The starting design is a nanobody (VHH) set against a largely helical face of an HhH-GPD domain-containing protein from Candidatus Marsarchaeota group 2. The target sequence may be just one domain of that protein.

Target: MGIGQKNASMAVRLLVEWFNVEVSGDRSGIDVSGDRNVLRVFKRLGLIDKEEVGKAIQIARGLNPSYPGALDFPAWAIGIKWCKSKNPECPSCPLGDICPKLL

Starting nanobody: QVQLQESGGGLVQAGGSLRLSCAASGSVLIQYVLTWYRQAPGKQREWVATMYSGGYLKYASSVEGRFTLSRDNAKNTVYLQMNSLKPEDTAVYYCNLLDRNGEYWGQGTQVTVSS

Numbering is sequential along each chain, with no antibody scheme applied. Every structure and binding effect described here is a computed prediction, not a measurement.

The nanobody's CDR1 and CDR2 gather around the target's W18 and F19, with CDR2 also reaching W82 and P94. CDR3 lies against the target's F73 and the helix running from W76 to K81. The target's K81 forms hydrogen bonds with the binder's Y37 and N96 and a salt bridge with its E103. Each variant is compared with the parent sequence, the best design up to that point, and all mutations are in the binder.

## Variant 1: G54L

G54, in CDR2, makes a backbone-to-backbone hydrogen bond with the target's W18. Once G54L is introduced, the predicted interaction weakens, so the parent stays. Leucine rests against the target's E17 and N20, and the backbone of binder I30 bonds to N20, but the bond to W18 is gone. That loss may outweigh the additions.

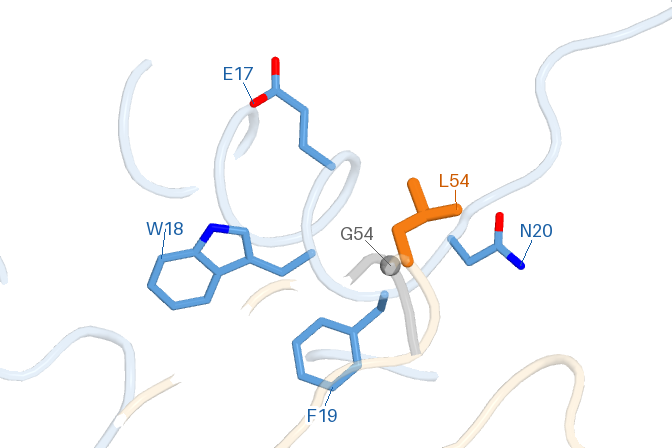
G54L beside target E17, W18, F19 and N20, with the old side chain in gray, the new one in orange and the target's residues in blue. Each close-up shows one of several predicted models, with close polar atoms joined by dashes; some don't hold up in repeat predictions, and the text doesn't count them.

## Variant 2: K58N

K58, in CDR2, only grazes the target's S92, C93 and P94. Per the model, binding moves upward after K58N, and this becomes the parent sequence. Asparagine makes no lasting contact with the target, so the contacts do not explain the gain. Perhaps a long, charged side chain is a liability here.

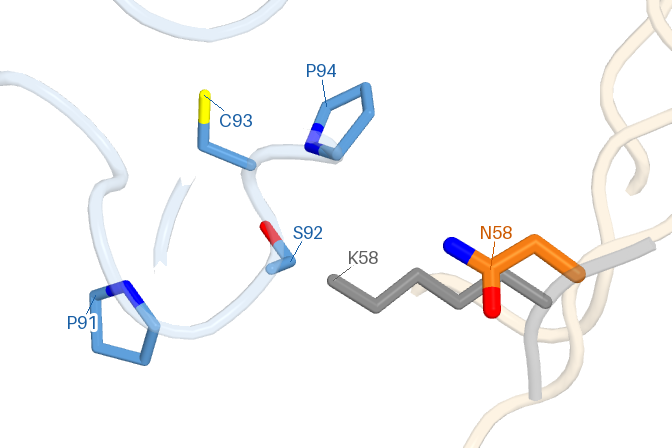
K58N with target P91, S92, C93 and P94.

## Variant 3: Y52L

Y52, in CDR2, packs against the target's W18, F19, W82 and P94. The prediction for the Y52L variant is that it binds far better, and the mutation is carried forward. Leucine keeps W18, F19 and P94 while giving up W82. Binder Y56 now reaches P94 too, although binder R100 loses its salt bridge with the target's D72. A compact, nonpolar side chain probably fits this hydrophobic patch better and lets its neighbor settle in.

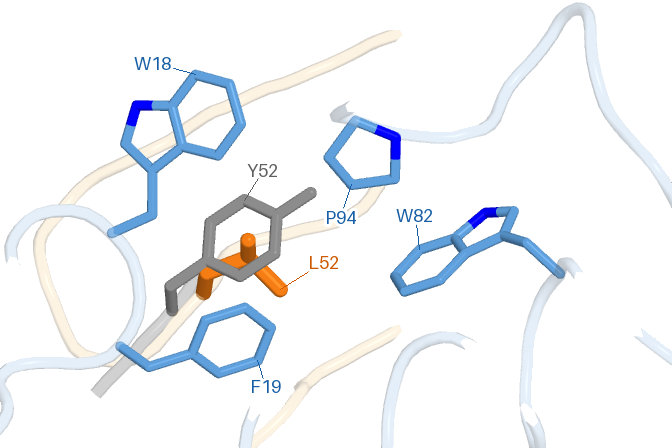
Y52L among target W18, F19, W82 and P94.

## Variant 4: G54M

In the current parent sequence, G54 still bonds to the backbone of the target's W18. G54M is predicted to be binding-neutral and is not kept. Methionine preserves that bond and leans on the target's N20, while binder S53 trades its hydrogen bond to F19 for one to W18 and packs against F19. This flexible side chain seems to be accommodated without adding anything.

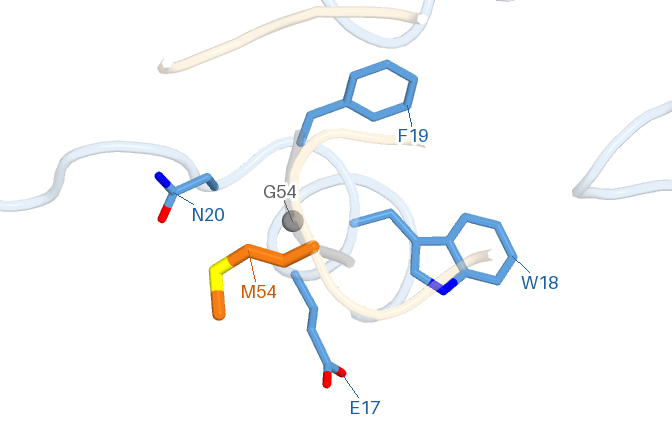
G54M near target E17, W18, F19 and N20.

## Variant 5: T35D

T35, in CDR1, makes only slight contact with the target's K81. With T35D in place, the modelled interaction is essentially unaltered, and threonine stays. Aspartate does form a salt bridge with K81. That lysine already has polar partners, however, and the cost of stripping water from another charge may cancel the benefit.

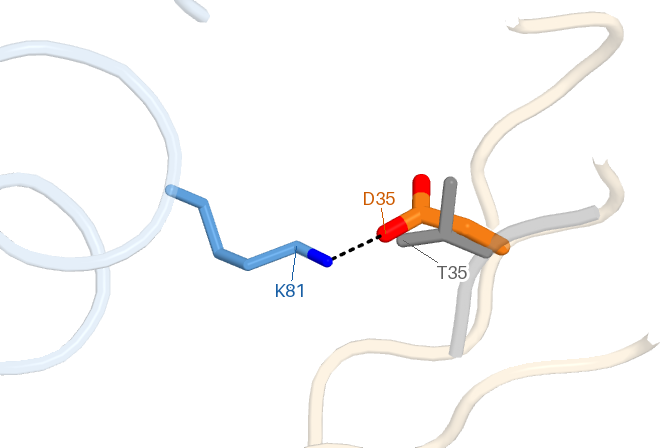
T35D next to target K81.

## Variant 6: L98I

L98, in CDR3, lies against the target's W76, A77, I80 and K81. Relative to the parent sequence, computed binding moves downward after L98I, so leucine remains. Isoleucine touches the same residues, but the salt bridge from binder E103 to K81 disappears. Branching closer to the backbone may shift how the loop sits on the helix.

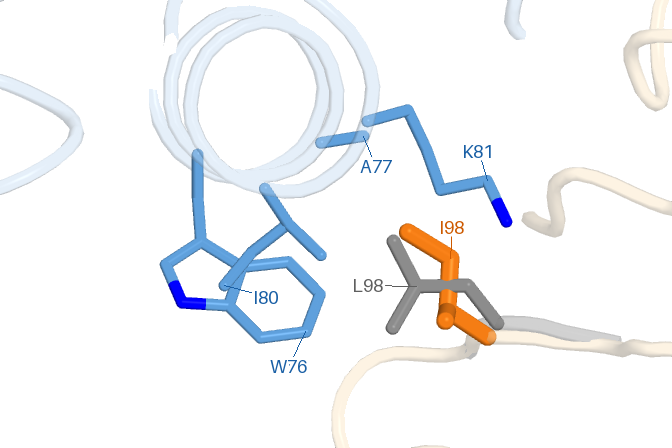
L98I against target W76, A77, I80 and K81.

## Variant 7: V33A

V33, in CDR1, now packs against the target's F19, K81 and W82. The V33A variant is expected to bind about the same, and the parent is retained. Alanine merely brushes F19 and W82, which suggests that valine's extra packing contributes little.

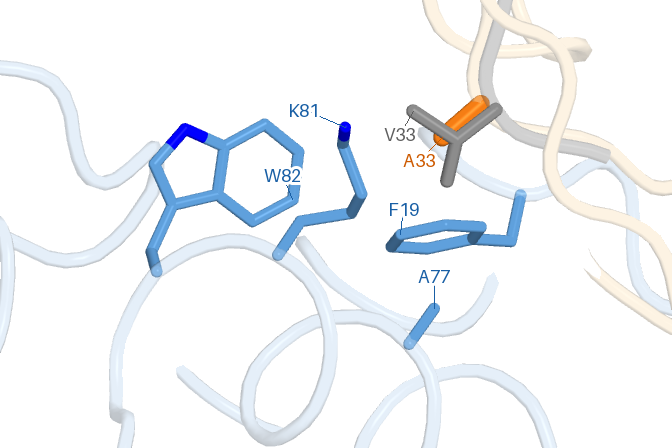
V33A with target F19, A77, K81 and W82.

## Variant 8: L98Y

This variant puts an aromatic ring in place of L98, the contact with the target's W76, A77, I80 and K81. L98Y is a large predicted loss for binding and is dropped. Tyrosine misses A77, and although binder T35 gains a hydrogen bond to K81, N96 loses its own. Farther away, binder W47 leaves the target's S92 and L52 leaves P94. The ring is probably too bulky, displacing the binder across the interface.

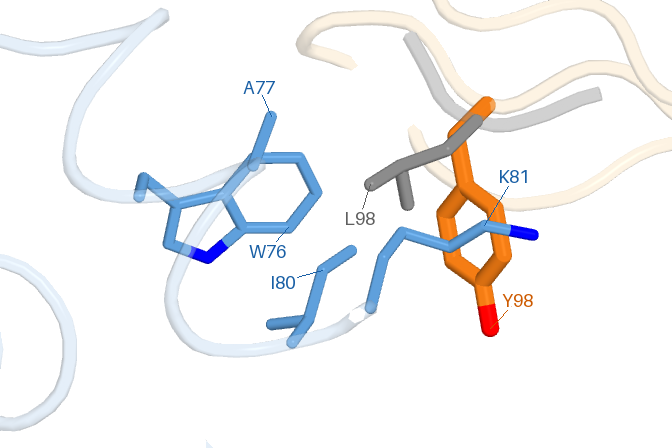
L98Y beside target W76, A77, I80 and K81.

## Variant 9: Y56P

Y56, in CDR2, rests on the target's W18 and P94. Once Y56P is introduced, the computed interaction weakens, and the parent stands. Proline touches W18 but not P94. CDR1 also adjusts: the I30 backbone bonds to the target's N20, and Q31 gives up its hydrogen bond to F19 while contacting V21. Tyrosine's reach across to P94 is likely what is missed.

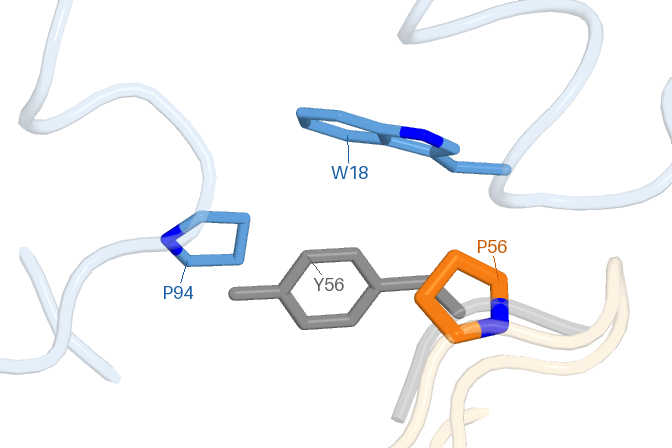
Y56P with target W18 and P94.

## Variant 10: Q31F

Q31, in CDR1, hydrogen-bonds to the backbone of the target's F19 and packs against F73. In the model, binding falls sharply after Q31F, which is not adopted. Phenylalanine contacts the target's V21 and F73 but cannot make the hydrogen bond. The lost bond, the rigid bulk of the ring, or both could be responsible.

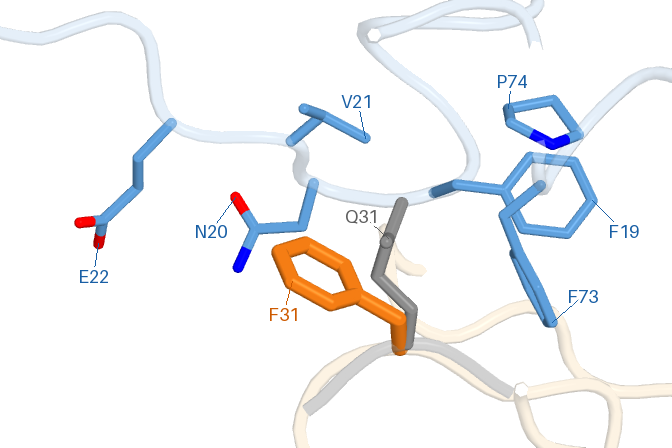
Q31F amid target F19, N20, V21, E22, F73 and P74.

## Variant 11: Y56D

Here an acid replaces Y56, which spans the target's W18 and P94. The forecast for Y56D is much poorer binding, so tyrosine stays. Like proline, aspartate keeps W18 and loses P94. It also puts a charge against a hydrophobic surface, which may explain the larger penalty.

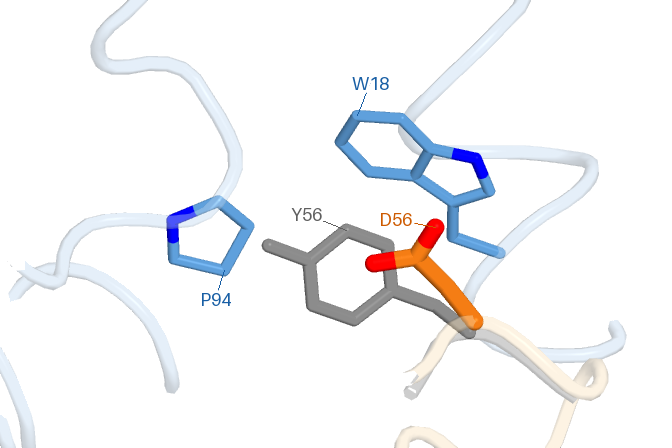
Y56D near target W18 and P94.

## Variant 12: L52K

L52 sits against the target's W18, F19 and P94. L52K is a major loss for predicted binding and is set aside. Lysine holds W18 and F19 but not P94, and binder W47, T50 and Y56 lose their contacts with S92, W82 and P94, respectively. A charge in this nonpolar patch probably unsettles the surrounding packing.

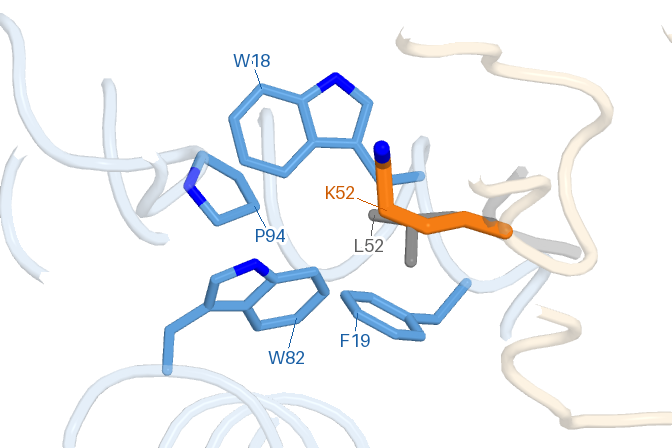
L52K among target W18, F19, W82 and P94.

## Variant 13: G55Y

G55, in CDR2, scarcely meets the target's W18. After G55Y, the predicted interaction persists at about the same strength, and the parent is unchanged. The new residue forms a backbone-to-backbone hydrogen bond with the target's E17, while binder W47 loses contact with S92. These changes may offset each other, and the ring itself finds no evident packing.

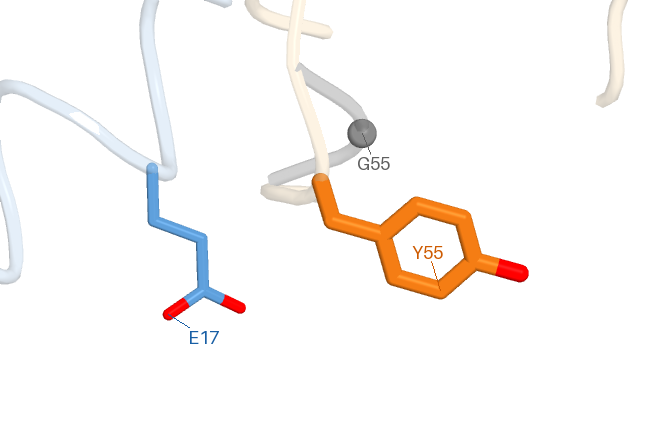
G55Y beside target E17.

## Variant 14: L52R

Arginine now takes the place of L52 against the target's W18, F19 and P94. Per the model, binding drops steeply after L52R, so leucine is kept. Arginine touches all of these plus W82, but binder Y56 loses P94 and Q31 loses its bond to F19. As with lysine, burying a charge is the likely cost, and touching more residues does not repay it.

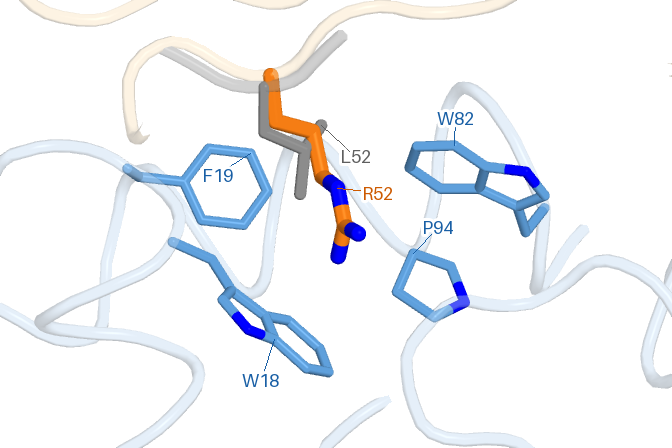
L52R with target W18, F19, W82 and P94.

## Variant 15: L98S

This mutation puts a small polar residue at L98, which covers the target's W76, A77, I80 and K81. The L98S variant is predicted to bind far worse and goes no further. Serine only skims the target's F73, I80 and K81. Taken with isoleucine and tyrosine, this suggests that the site needs hydrophobic filling of leucine's particular size and shape.

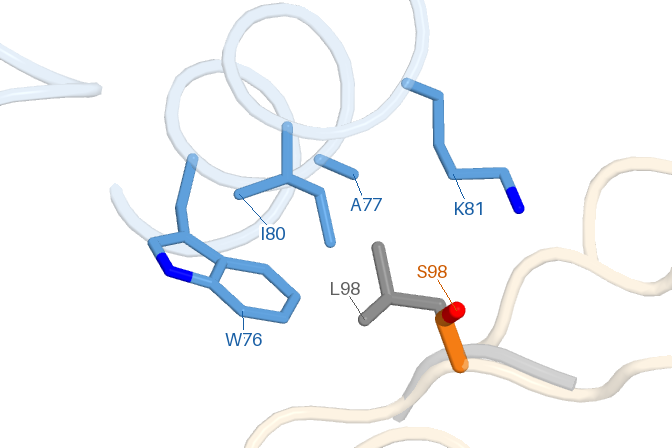
L98S facing target W76, A77, I80 and K81.

## Variant 16: G54N

G54, the backbone partner of the target's W18, is changed to a polar residue. G54N is a large computed loss for binding, and glycine remains. Asparagine keeps the W18 bond, adds one to the backbone of E17, and packs against E17, W18 and N20. Binder S53 rearranges just as it does with methionine. The contacts do not explain why this variant fares so poorly when G54M is neutral.

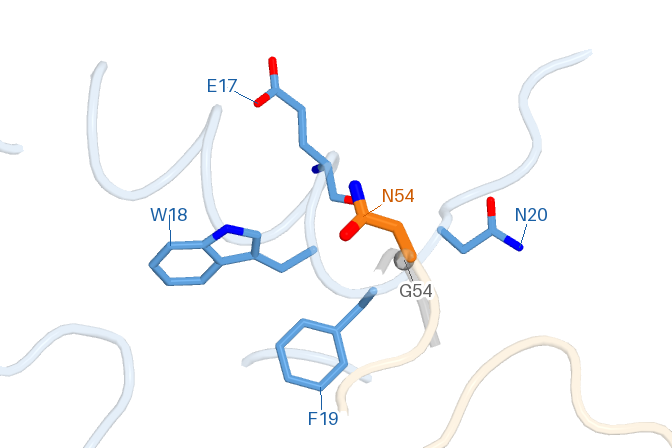
G54N next to target E17, W18, F19 and N20.

## Variant 17: V33Y

V33 occupies the space beside the target's F19, K81 and W82. Once V33Y is introduced, the predicted interaction weakens greatly, and the mutation is discarded. The model cannot place this variant with confidence, so its contacts cannot be interpreted. Since alanine is tolerated, a plausible reading is that there is no room for a large ring.

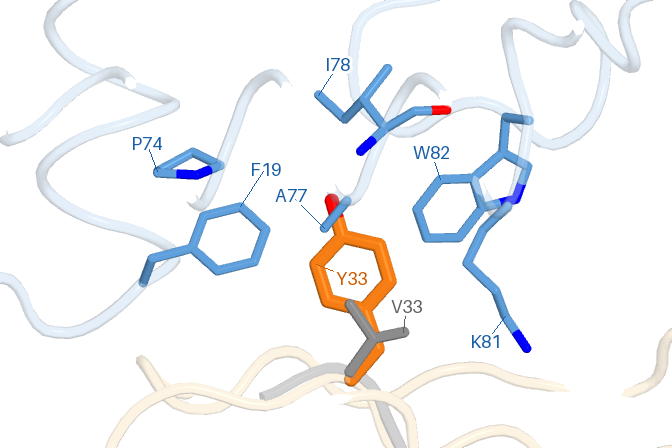
V33Y with target F19, P74, A77, I78, K81 and W82.

## Variant 18: I30R

I30, in CDR1, lightly touches the target's F19 and N20. Modelled binding moves upward after I30R, which joins the parent sequence. Arginine hydrogen-bonds to the target's N20, including its backbone, forms a salt bridge with E22, and packs against both. Binder Q31 loses its bond to F19 and gains contact with V21. A long, positive side chain probably suits this polar, acidic loop better than isoleucine does.

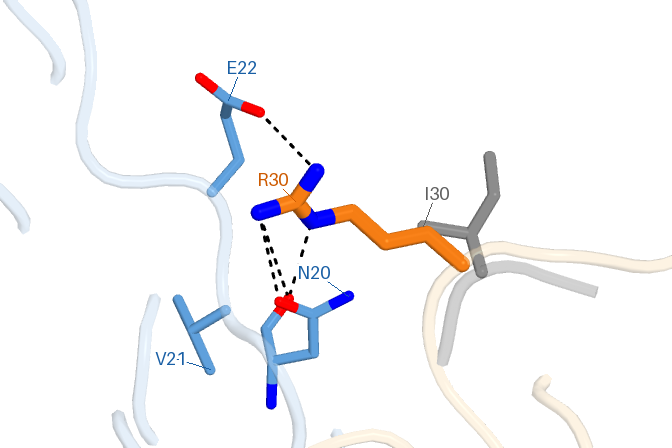
I30R beside target N20, V21 and E22.

## Variant 19: D99Q

D99, in CDR3, has only glancing contact with the target's F73 and W76. The D99Q variant is expected to bind about as well as its parent and is not carried forward. Glutamine is just as peripheral, so the charge here seems to matter little.

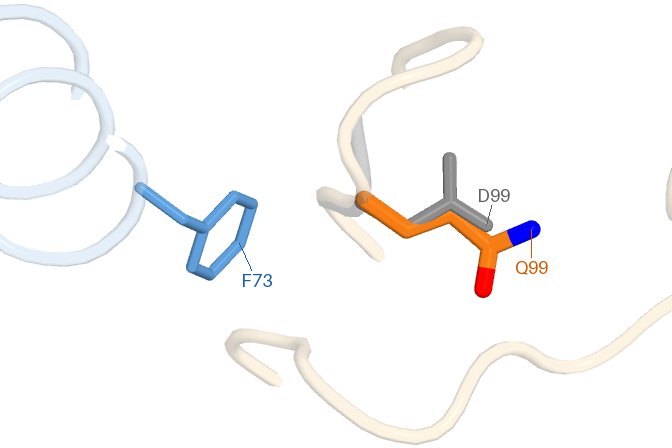
D99Q near target F73.

## The resulting design

The best design overall is I30R+Y52L+K58N. It is predicted to bind far better than the start, and its interface is modelled with confidence.

Final nanobody: QVQLQESGGGLVQAGGSLRLSCAASGSVLRQYVLTWYRQAPGKQREWVATMLSGGYLNYASSVEGRFTLSRDNAKNTVYLQMNSLKPEDTAVYYCNLLDRNGEYWGQGTQVTVSS

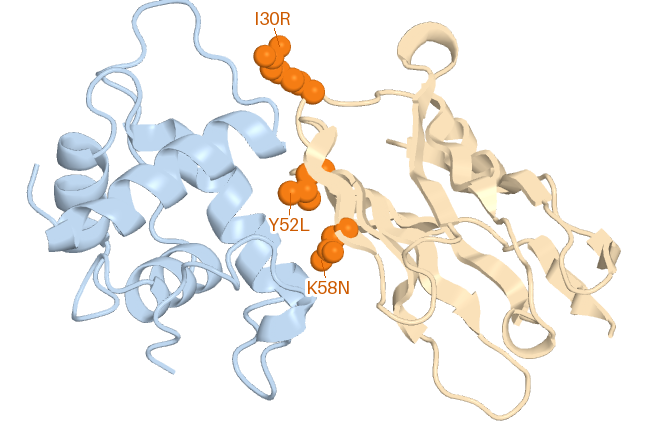
The whole final complex, with the target in pale blue, the binder in pale orange and the side chains that differ from the start as orange spheres.

## What this target wants

The predictions favor well-fitted hydrophobic side chains on two target surfaces. On the patch formed by W18, F19 and P94, they prefer leucine at binder position 52, supported by tyrosine at 56. On the helix bearing W76, A77, I80 and K81, they prefer leucine at 98 over every alternative tried.

Polar residues are favored around these surfaces. Arginine at binder position 30 suits the target's N20 and E22, and asparagine is preferred to lysine at 58. The target's K81 is held by binder Y37, N96 and E103, and an added acid at 35 brings no predicted gain. Position 33 does best with a small residue, and nothing tried at 54 improves on glycine.

The changes to avoid, according to the predictions, are positive charge at 52, aspartate or proline at 56, aromatic rings at 31, 33 or 98, isoleucine or serine at 98, and leucine or asparagine at 54. Extra contacts alone are a poor guide: the model favors side chains whose shape and polarity match the surface they meet.